# A nanobody against an aminoglycoside nucleotidyltransferase

This site on an Actinomycetes aminoglycoside nucleotidyltransferase posed a problem of mixed chemistry. Hydrophobic side chains from a helix and the adjoining strands lay among acidic residues, so a binder had to cover a greasy surface while accommodating the charges beside it.

Target sequence: MPTSTPPGSRTTIDDVLFLLSLAEHAGARLWIDGGWGVDALLGAQTREHGDLDVAIEQRHLGPFLDGLSGHGFVPVEEEGATEWNFLMRNATGVVVDLHVIVVDAEGNGVLGPPEAGNAYPAASLTGRGTIADRPVDCITADWAVRFRDAYTGDAADRADVQALCRRFALPVPQQYQGIG

Starting nanobody: EVQLVESGGGLVQPGGSLRLSCAASGFTSSPLFMSWVRQAPGKGLEWVATILSPANHTYYVDSVKGRFTISRDNAKKSLYLQMNSLRAEDTAVYYCARLRYFSLDPDEPVDVIHRGQGTLVTVSS

Structure prediction before any mutation:
Amino acid sequence: MPTSTPPGSRTTIDDVLFLLSLAEHAGARLWIDGGWGVDALLGAQTREHGDLDVAIEQRHLGPFLDGLSGHGFVPVEEEGATEWNFLMRNATGVVVDLHVIVVDAEGNGVLGPPEAGNAYPAASLTGRGTIADRPVDCITADWAVRFRDAYTGDAADRADVQALCRRFALPVPQQYQGIG
Amino acid sequence: EVQLVESGGGLVQPGGSLRLSCAASGFTSSPLFMSWVRQAPGKGLEWVATILSPANHTYYVDSVKGRFTISRDNAKKSLYLQMNSLRAEDTAVYYCARLRYFSLDPDEPVDVIHRGQGTLVTVSS
């Protein structure tokens, strides 16, 4: 389900804090995923990030898009973009990668058509971390590792998985063992 | 093959209204957003409006805000532009388009992936 961040994009810690405040004003709960989600779990920024990956409930998407539009964010047509997973970018190159979910009766965040079976398991949506000492919701460490093992990971995935597994005493998946 | 076919253009007096339609076919998956662009005589392409599939969120160039309304019907694979309070400066060939991206700054160039043949709108006494 990943989408590509446009070349030259950079989303800083201050951009993240701003985007979280926009979501709060929209009444939208966000769960941080991706690279910023790893840093939230670790409690410190470990590297530069091209975008902010978040899960957001479909019912709050419209108000959040209003806030983003008011600050110059527009959608970007990228290969793989769908109405439930797409990028918003502003003029200075800040990128938000939106994962639109519907929370079902069991607490799973269903991503797209229910029959497709794509979802954030309910347990994955209980993570907590910090960005610049601000408490945030995020994907849990064990699920962040499991999600990265569903495809052939790159160097950033390896670093993220190794850091999470060390910090949270999780088993390192076979593809991420060793120096990448 | 992607095909976009515009219709609904014509001659109208200032202050009048027109509704443009676009029939889309040949997409392997629904595009995230669709747009209208226009080209006035002797000018380059100008972005006019975009509709984003999720939440039907809309964007307009400042010169048409409050006068034009973009809409879509996903079941019919159709895009519409309702144009009210038309002015002489709205005279242009209007294109239904899929853009790679767009900018709210009207001086930025338009990056078109697909467009149709266009439909002429003439606003004249």

All structures and outcomes here came from computer predictions assessed at the interface, and none was measured. Residues are numbered sequentially along each chain, not by an antibody scheme. Every edit was made to the nanobody, starting from the best version so far, called the working design.

## CDR1 and CDR2 around the target's F86

The first design combined L32P in CDR1 with L52I in CDR2. Both leucines had rested on the target's F86, with L52 also touching its P75 and the backbone of L32 hydrogen bonding to its E77. The pair was predicted to bind more tightly, and both edits entered the working design.

P32 gave up the hydrogen bond but lay against the target's E77, A81, T82 and F86, while I52 kept the old contacts and added the target's L65 and M88. Elsewhere, the binder's A55 met the target's L61, its I113 met E77, and its Y59 moved a hydrogen bond from the target's S69 to the F73 backbone. Broader packing probably helped, though neither edit could be credited alone.

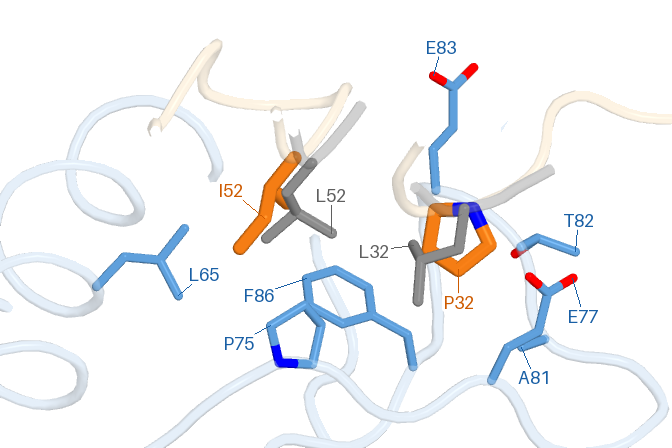
L32P and L52I near the target's L65, P75, E77 and F86, with old side chains gray, new ones orange and target residues blue. Dashes in these pictures mark polar contacts in a single prediction; a bond that most other predictions lack is treated as absent in the text.

## CDR3 and CDR1 along the target's strand

R100Y and Y101F came together in CDR3. R100 had shared a backbone-to-backbone hydrogen bond with the target's E77, and Y101 had leaned on the target's V74 and V76. By the model, this design was less likely to bind, and it was set aside. Y100 preserved the backbone bond, but F101 only grazed the target's P75. Looser packing on the strand was a plausible cause, although losing the arginine may also have mattered.

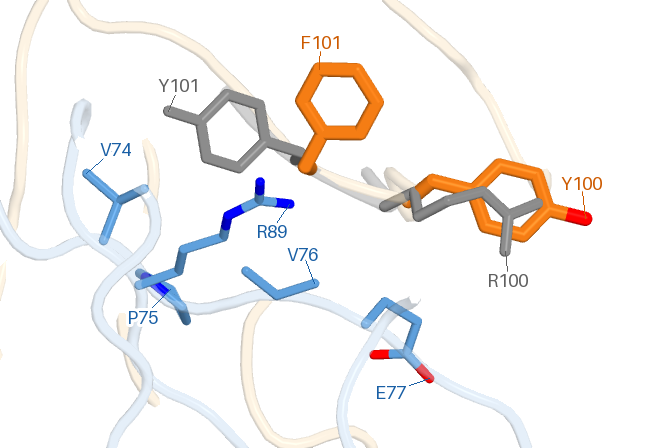
R100Y and Y101F beside the target's V74, P75, V76 and E77.

Another design paired F33I with Y101N. F33 in CDR1 had covered the target's P75, V76 and E77, next to the contact that the binder's Y101 made with V74 and V76. These edits were expected to reduce affinity greatly and were dropped. The nanobody could no longer be placed on the target with confidence. Removing both aromatic rings may have stripped too much surface from the strand contact, but this design could not separate their effects.

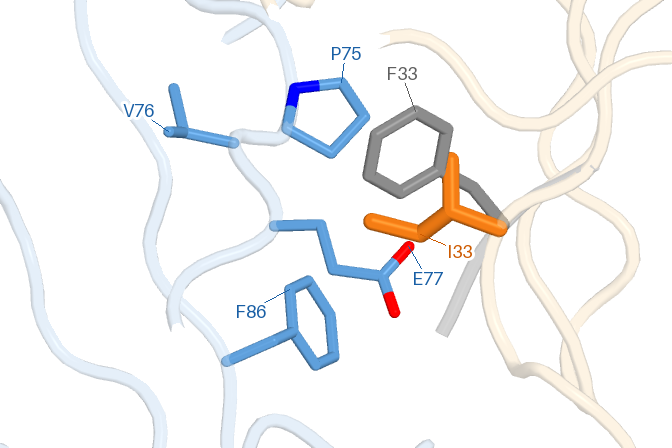
F33I, with the variant laid onto the earlier design's pose, near the target's P75, V76, E77 and F86.

## CDR2 at the helix

H57Y changed a CDR2 histidine that had sat against the target's L65 and D66, hydrogen bonding to both the side chain and the backbone of D66. The edit was expected to enhance affinity and was carried forward. Y57 retained the packing and the side-chain bond, and also reached the target's S69. The longer aromatic side chain probably covered more of the helix while still offering the aspartate a hydrogen bond donor.

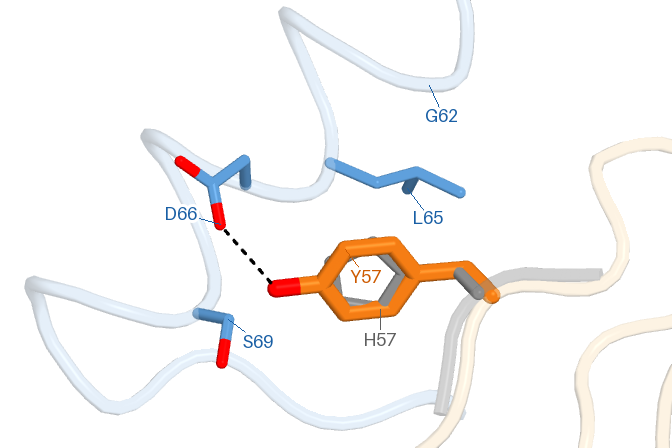
H57Y with the target's G62, L65, D66 and S69.

## The strand and its adjoining loop

F33I was then made alone, replacing the ring that lay across the target's P75, V76 and E77. The design was predicted to bind far more weakly, so F33 stayed. No reliable binding arrangement emerged, even with the binder's Y101 intact. A shorter, branched side chain apparently could not replace the broad face of phenylalanine, despite also being hydrophobic.

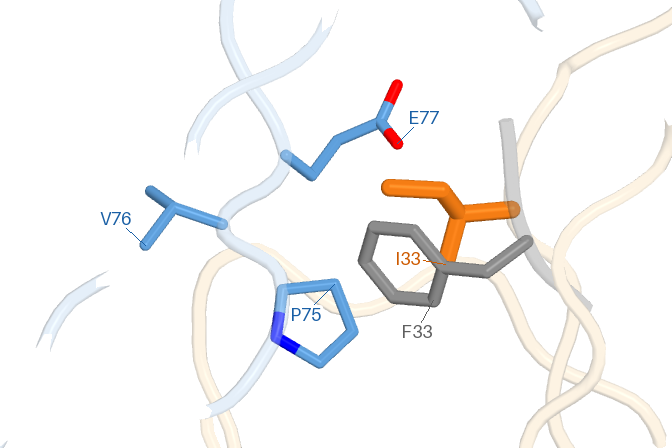
F33I beside the target's P75, V76 and E77.

In CDR3, L104V shortened a side chain that had touched the target's V74. The model made this design less likely to bind, and leucine was kept. V104 had no lasting contact with the target, and the binder's S53 also parted from the target's E83. Valine, with one carbon fewer, was probably too short to reach the strand.

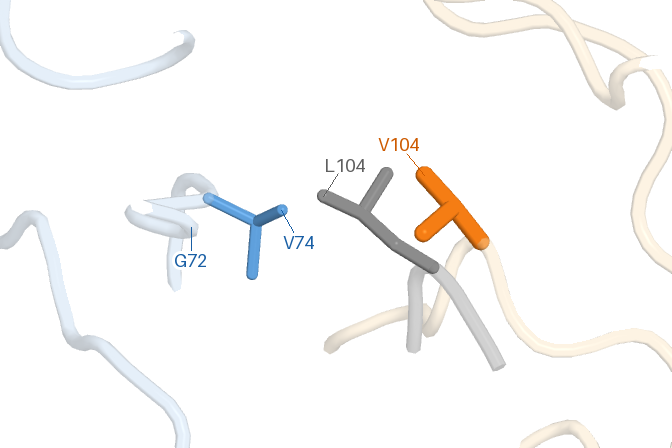
L104V near the target's G72 and V74.

Y101N, now on its own, replaced a tyrosine that rested on the target's V76 in the working design. It was expected to reduce affinity and was not retained. N101 merely brushed the target's P75 and R89, and the binder's L104 came away from the target's V74. This suggested that the tyrosine both covered the strand and helped position the neighboring part of CDR3.

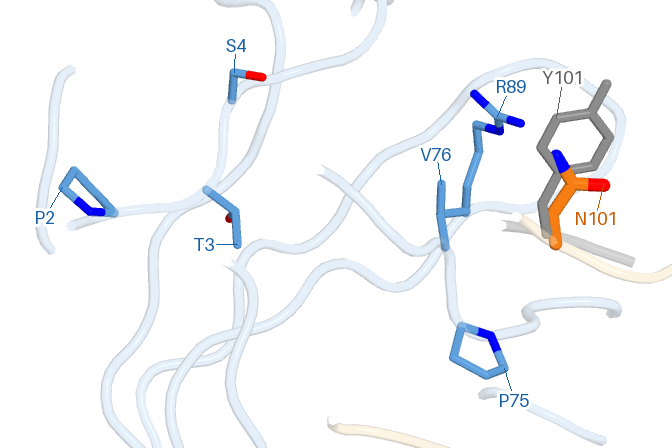
Y101N with the target's P75, V76 and R89 and its N-terminal P2, T3 and S4.

P32G removed the CDR1 proline ring that had nestled among the target's E77, A81, T82 and F86. The result was much less likely to bind, by the model, and was discarded. Its position on the target was too uncertain for contacts to be read. Glycine has no side chain to bury and allows far more backbone motion than proline, and either difference could have unsettled the loop.

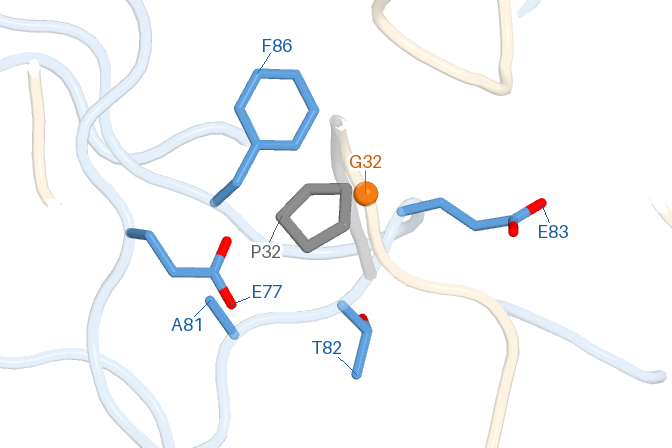
P32G among the target's E77, A81, T82, E83 and F86.

With Y101R, a long, charged side chain took the place of the ring on the target's V76. Weaker binding was predicted, and tyrosine remained. R101 made only glancing contact with the target's P75 and V76, and the binder's L104 again lost the target's V74. Like asparagine, arginine seemed a poor match for this nonpolar stretch.

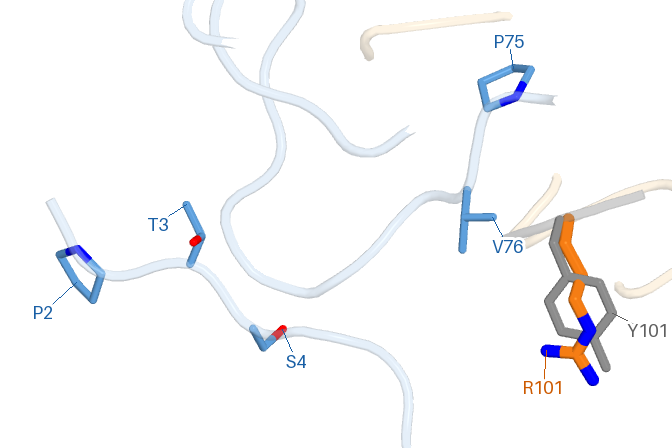
Y101R near the target's P75 and V76, with its P2, T3 and S4 also drawn.

## Charged residues of CDR3

E108K reversed the charge of a CDR3 residue that had no persistent contact with the target. This design was predicted to bind more weakly and was left behind. K108 found no stable partner either, while the binder's R98 stopped packing against the target's E77. An indirect effect on the loop was possible, but the contacts at position 108 did not explain the result.

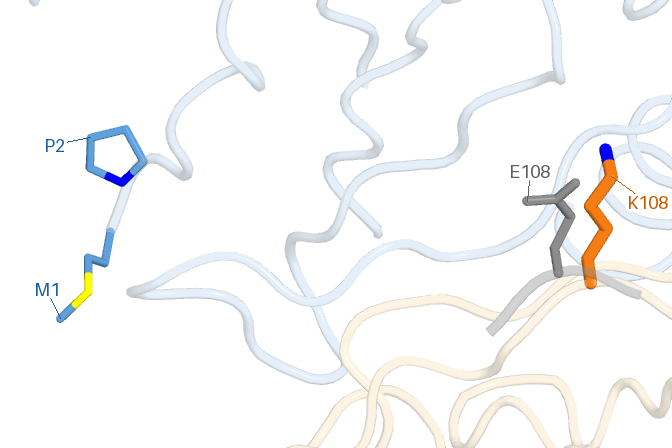
E108K with the target's M1 and P2.

R100K kept the positive charge at a position whose backbone had paired with that of the target's E77. The edit was expected to reduce affinity, so arginine stayed. K100 held the backbone bond and even added a salt bridge to the target's E78, leaving the loss unexplained by the contacts. In general, an exposed salt bridge may add little, because both charges already interact well with water.

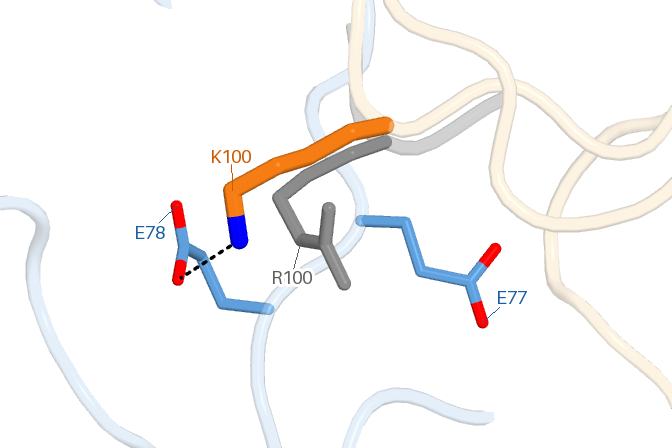
R100K beside the target's E77 and E78.

## CDR2 between helix and strands

Y57R put an arginine where tyrosine had lain along the target's L65, D66 and S69 and hydrogen bonded to D66. Binding was predicted to be much weaker, and the edit was rejected. R57 formed a salt bridge with the target's D66 and touched G62 and L65 on the same helix, but no longer met S69. Since histidine and tyrosine had both served here, the helix seemed to suit a flat, hydrogen-bonding ring better than a flexible cation.

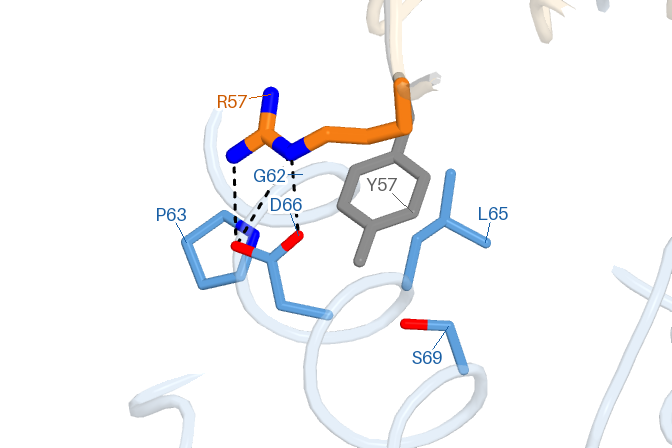
Y57R against the target's G62, L65, D66 and S69.

I52Y enlarged a residue that had been surrounded by the target's L65, P75, F86 and M88. By the model, the nanobody became far less likely to bind, and isoleucine was retained. The prediction gave no dependable placement for it. A space that accepted leucine or isoleucine was probably too tight for a tyrosine ring, or too nonpolar for its hydroxyl.

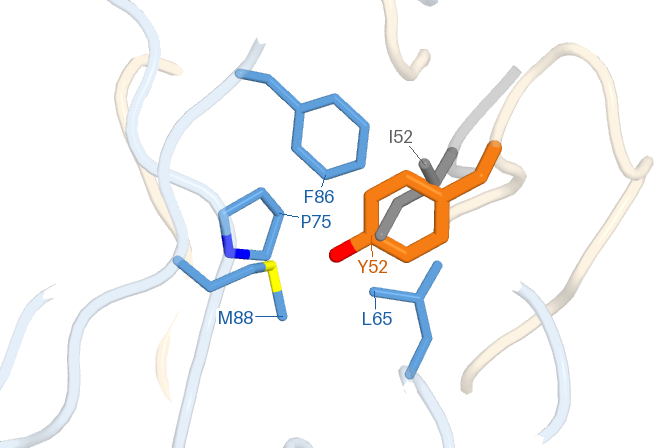
I52Y among the target's L65, P75, F86 and M88.

P54L replaced a CDR2 proline that had touched the target's L61 and E83, and whose backbone hydrogen bonded to the target's Q58. This design was predicted to bind more tightly and became the working design. L54 kept the backbone bond and the E83 contact, left L61, and packed against the target's Q58, W84 and V100. The longer side chain likely buried hydrophobic surface that proline could not reach.

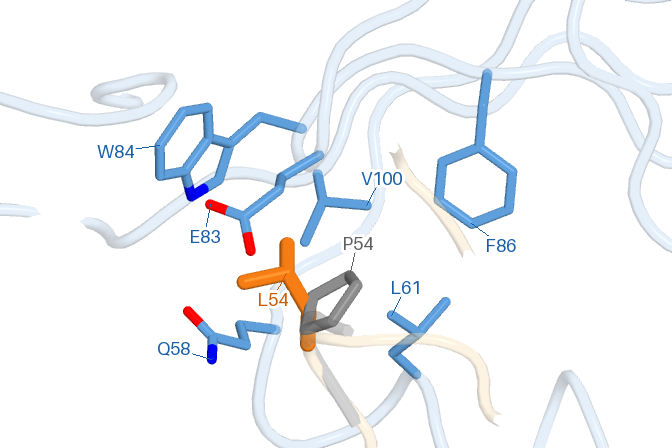
P54L with the target's Q58, L61, E83, W84 and V100.

## Ring contacts on the helix, strand and loop

Y57K in CDR2 was combined with F102L in CDR3. Y57 had covered the target's L65, D66 and S69, by now hydrogen bonding to both D66 and S69, and F102 had rested on the target's V74 and P75. Together the edits were expected to reduce affinity sharply, and neither was kept.

K57 was left with only a salt bridge to D66. L102 lost V74 but stayed on P75 and formed a backbone hydrogen bond with it. The binder's I52 and S53 lost the target's F86 and E83, respectively, and its Y59 traded packing on the target's S69 for a hydrogen bond. As with Y57R, new polar contacts apparently did not make up for lost ring packing, though each edit's share was unknown.

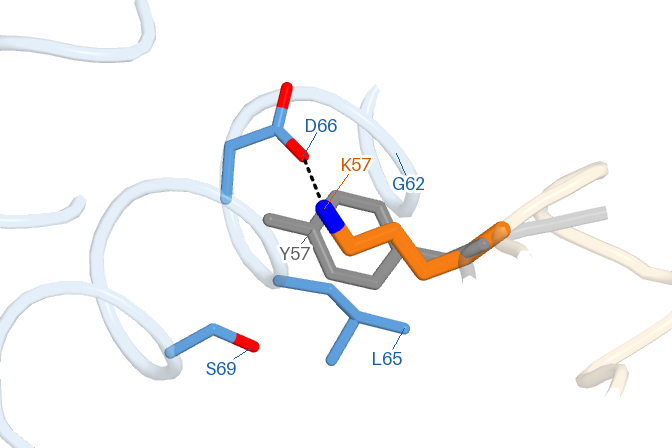
Y57K near the target's G62, L65, D66 and S69.

P32M placed a long, flexible side chain where the CDR1 proline had met the target's E77, A81, T82 and F86. The model found this design much less likely to bind, so proline stayed. M32 touched the target's P75, T82 and F86 but not E77 or A81, and the binder's I52 lost its contact with the target's F86. Taken with the glycine result, this suggested that proline's compact shape and restrained backbone mattered more than hydrophobic bulk.

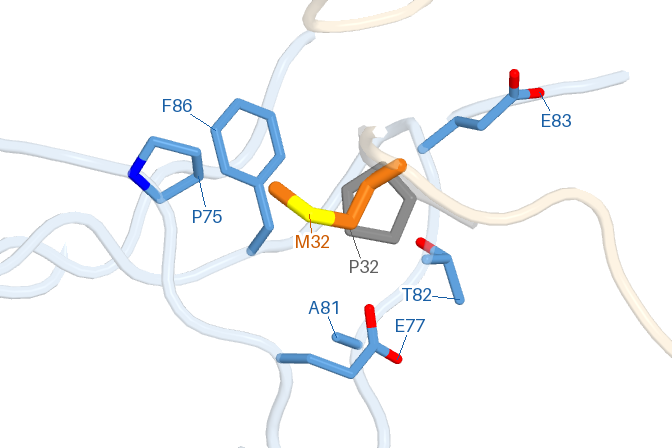
P32M among the target's P75, E77, A81, T82 and F86.

## The whole interface

The best design overall carried L32P, L52I, P54L and H57Y. It was predicted to bind far more tightly than the starting nanobody, and its interface was modelled with confidence.

Final nanobody: EVQLVESGGGLVQPGGSLRLSCAASGFTSSPPFMSWVRQAPGKGLEWVATIISLANYTYYVDSVKGRFTISRDNAKKSLYLQMNSLRAEDTAVYYCARLRYFSLDPDEPVDVIHRGQGTLVTVSS

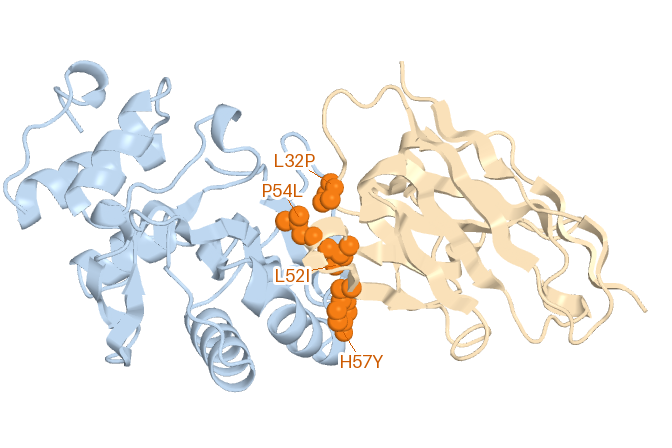
The whole final complex, with the target pale blue, the binder pale orange and the side chains that differ from the start as orange spheres.

Along the target's strand, the predictions favored aromatic and hydrophobic cover. The binder's F33 was the clearest case, with tyrosine preferred at 101 and leucine at 104. Its Y59 and F102 also lay on this surface, and its R98 salt bridge and R100 backbone held the target's E77, although those interactions were never tested in isolation.

Around the target's F86, the predictions favored a compact pair, proline at binder position 32 and isoleucine at 52. They also favored a leucine at 54 that reached the target's W84 and V100, and a tyrosine at 57 that both covered the helix and hydrogen bonded to it.

They argued against glycine or methionine at binder position 32, isoleucine at 33, a bulky ring at 52, asparagine or arginine at 101, and a shorter side chain at 104. Despite the site's acidic residues, every design that introduced a lysine or arginine was predicted to bind more weakly, even when a salt bridge formed. The predictions favored side chains that fitted the nonpolar surface closely over those that simply offered an opposite charge.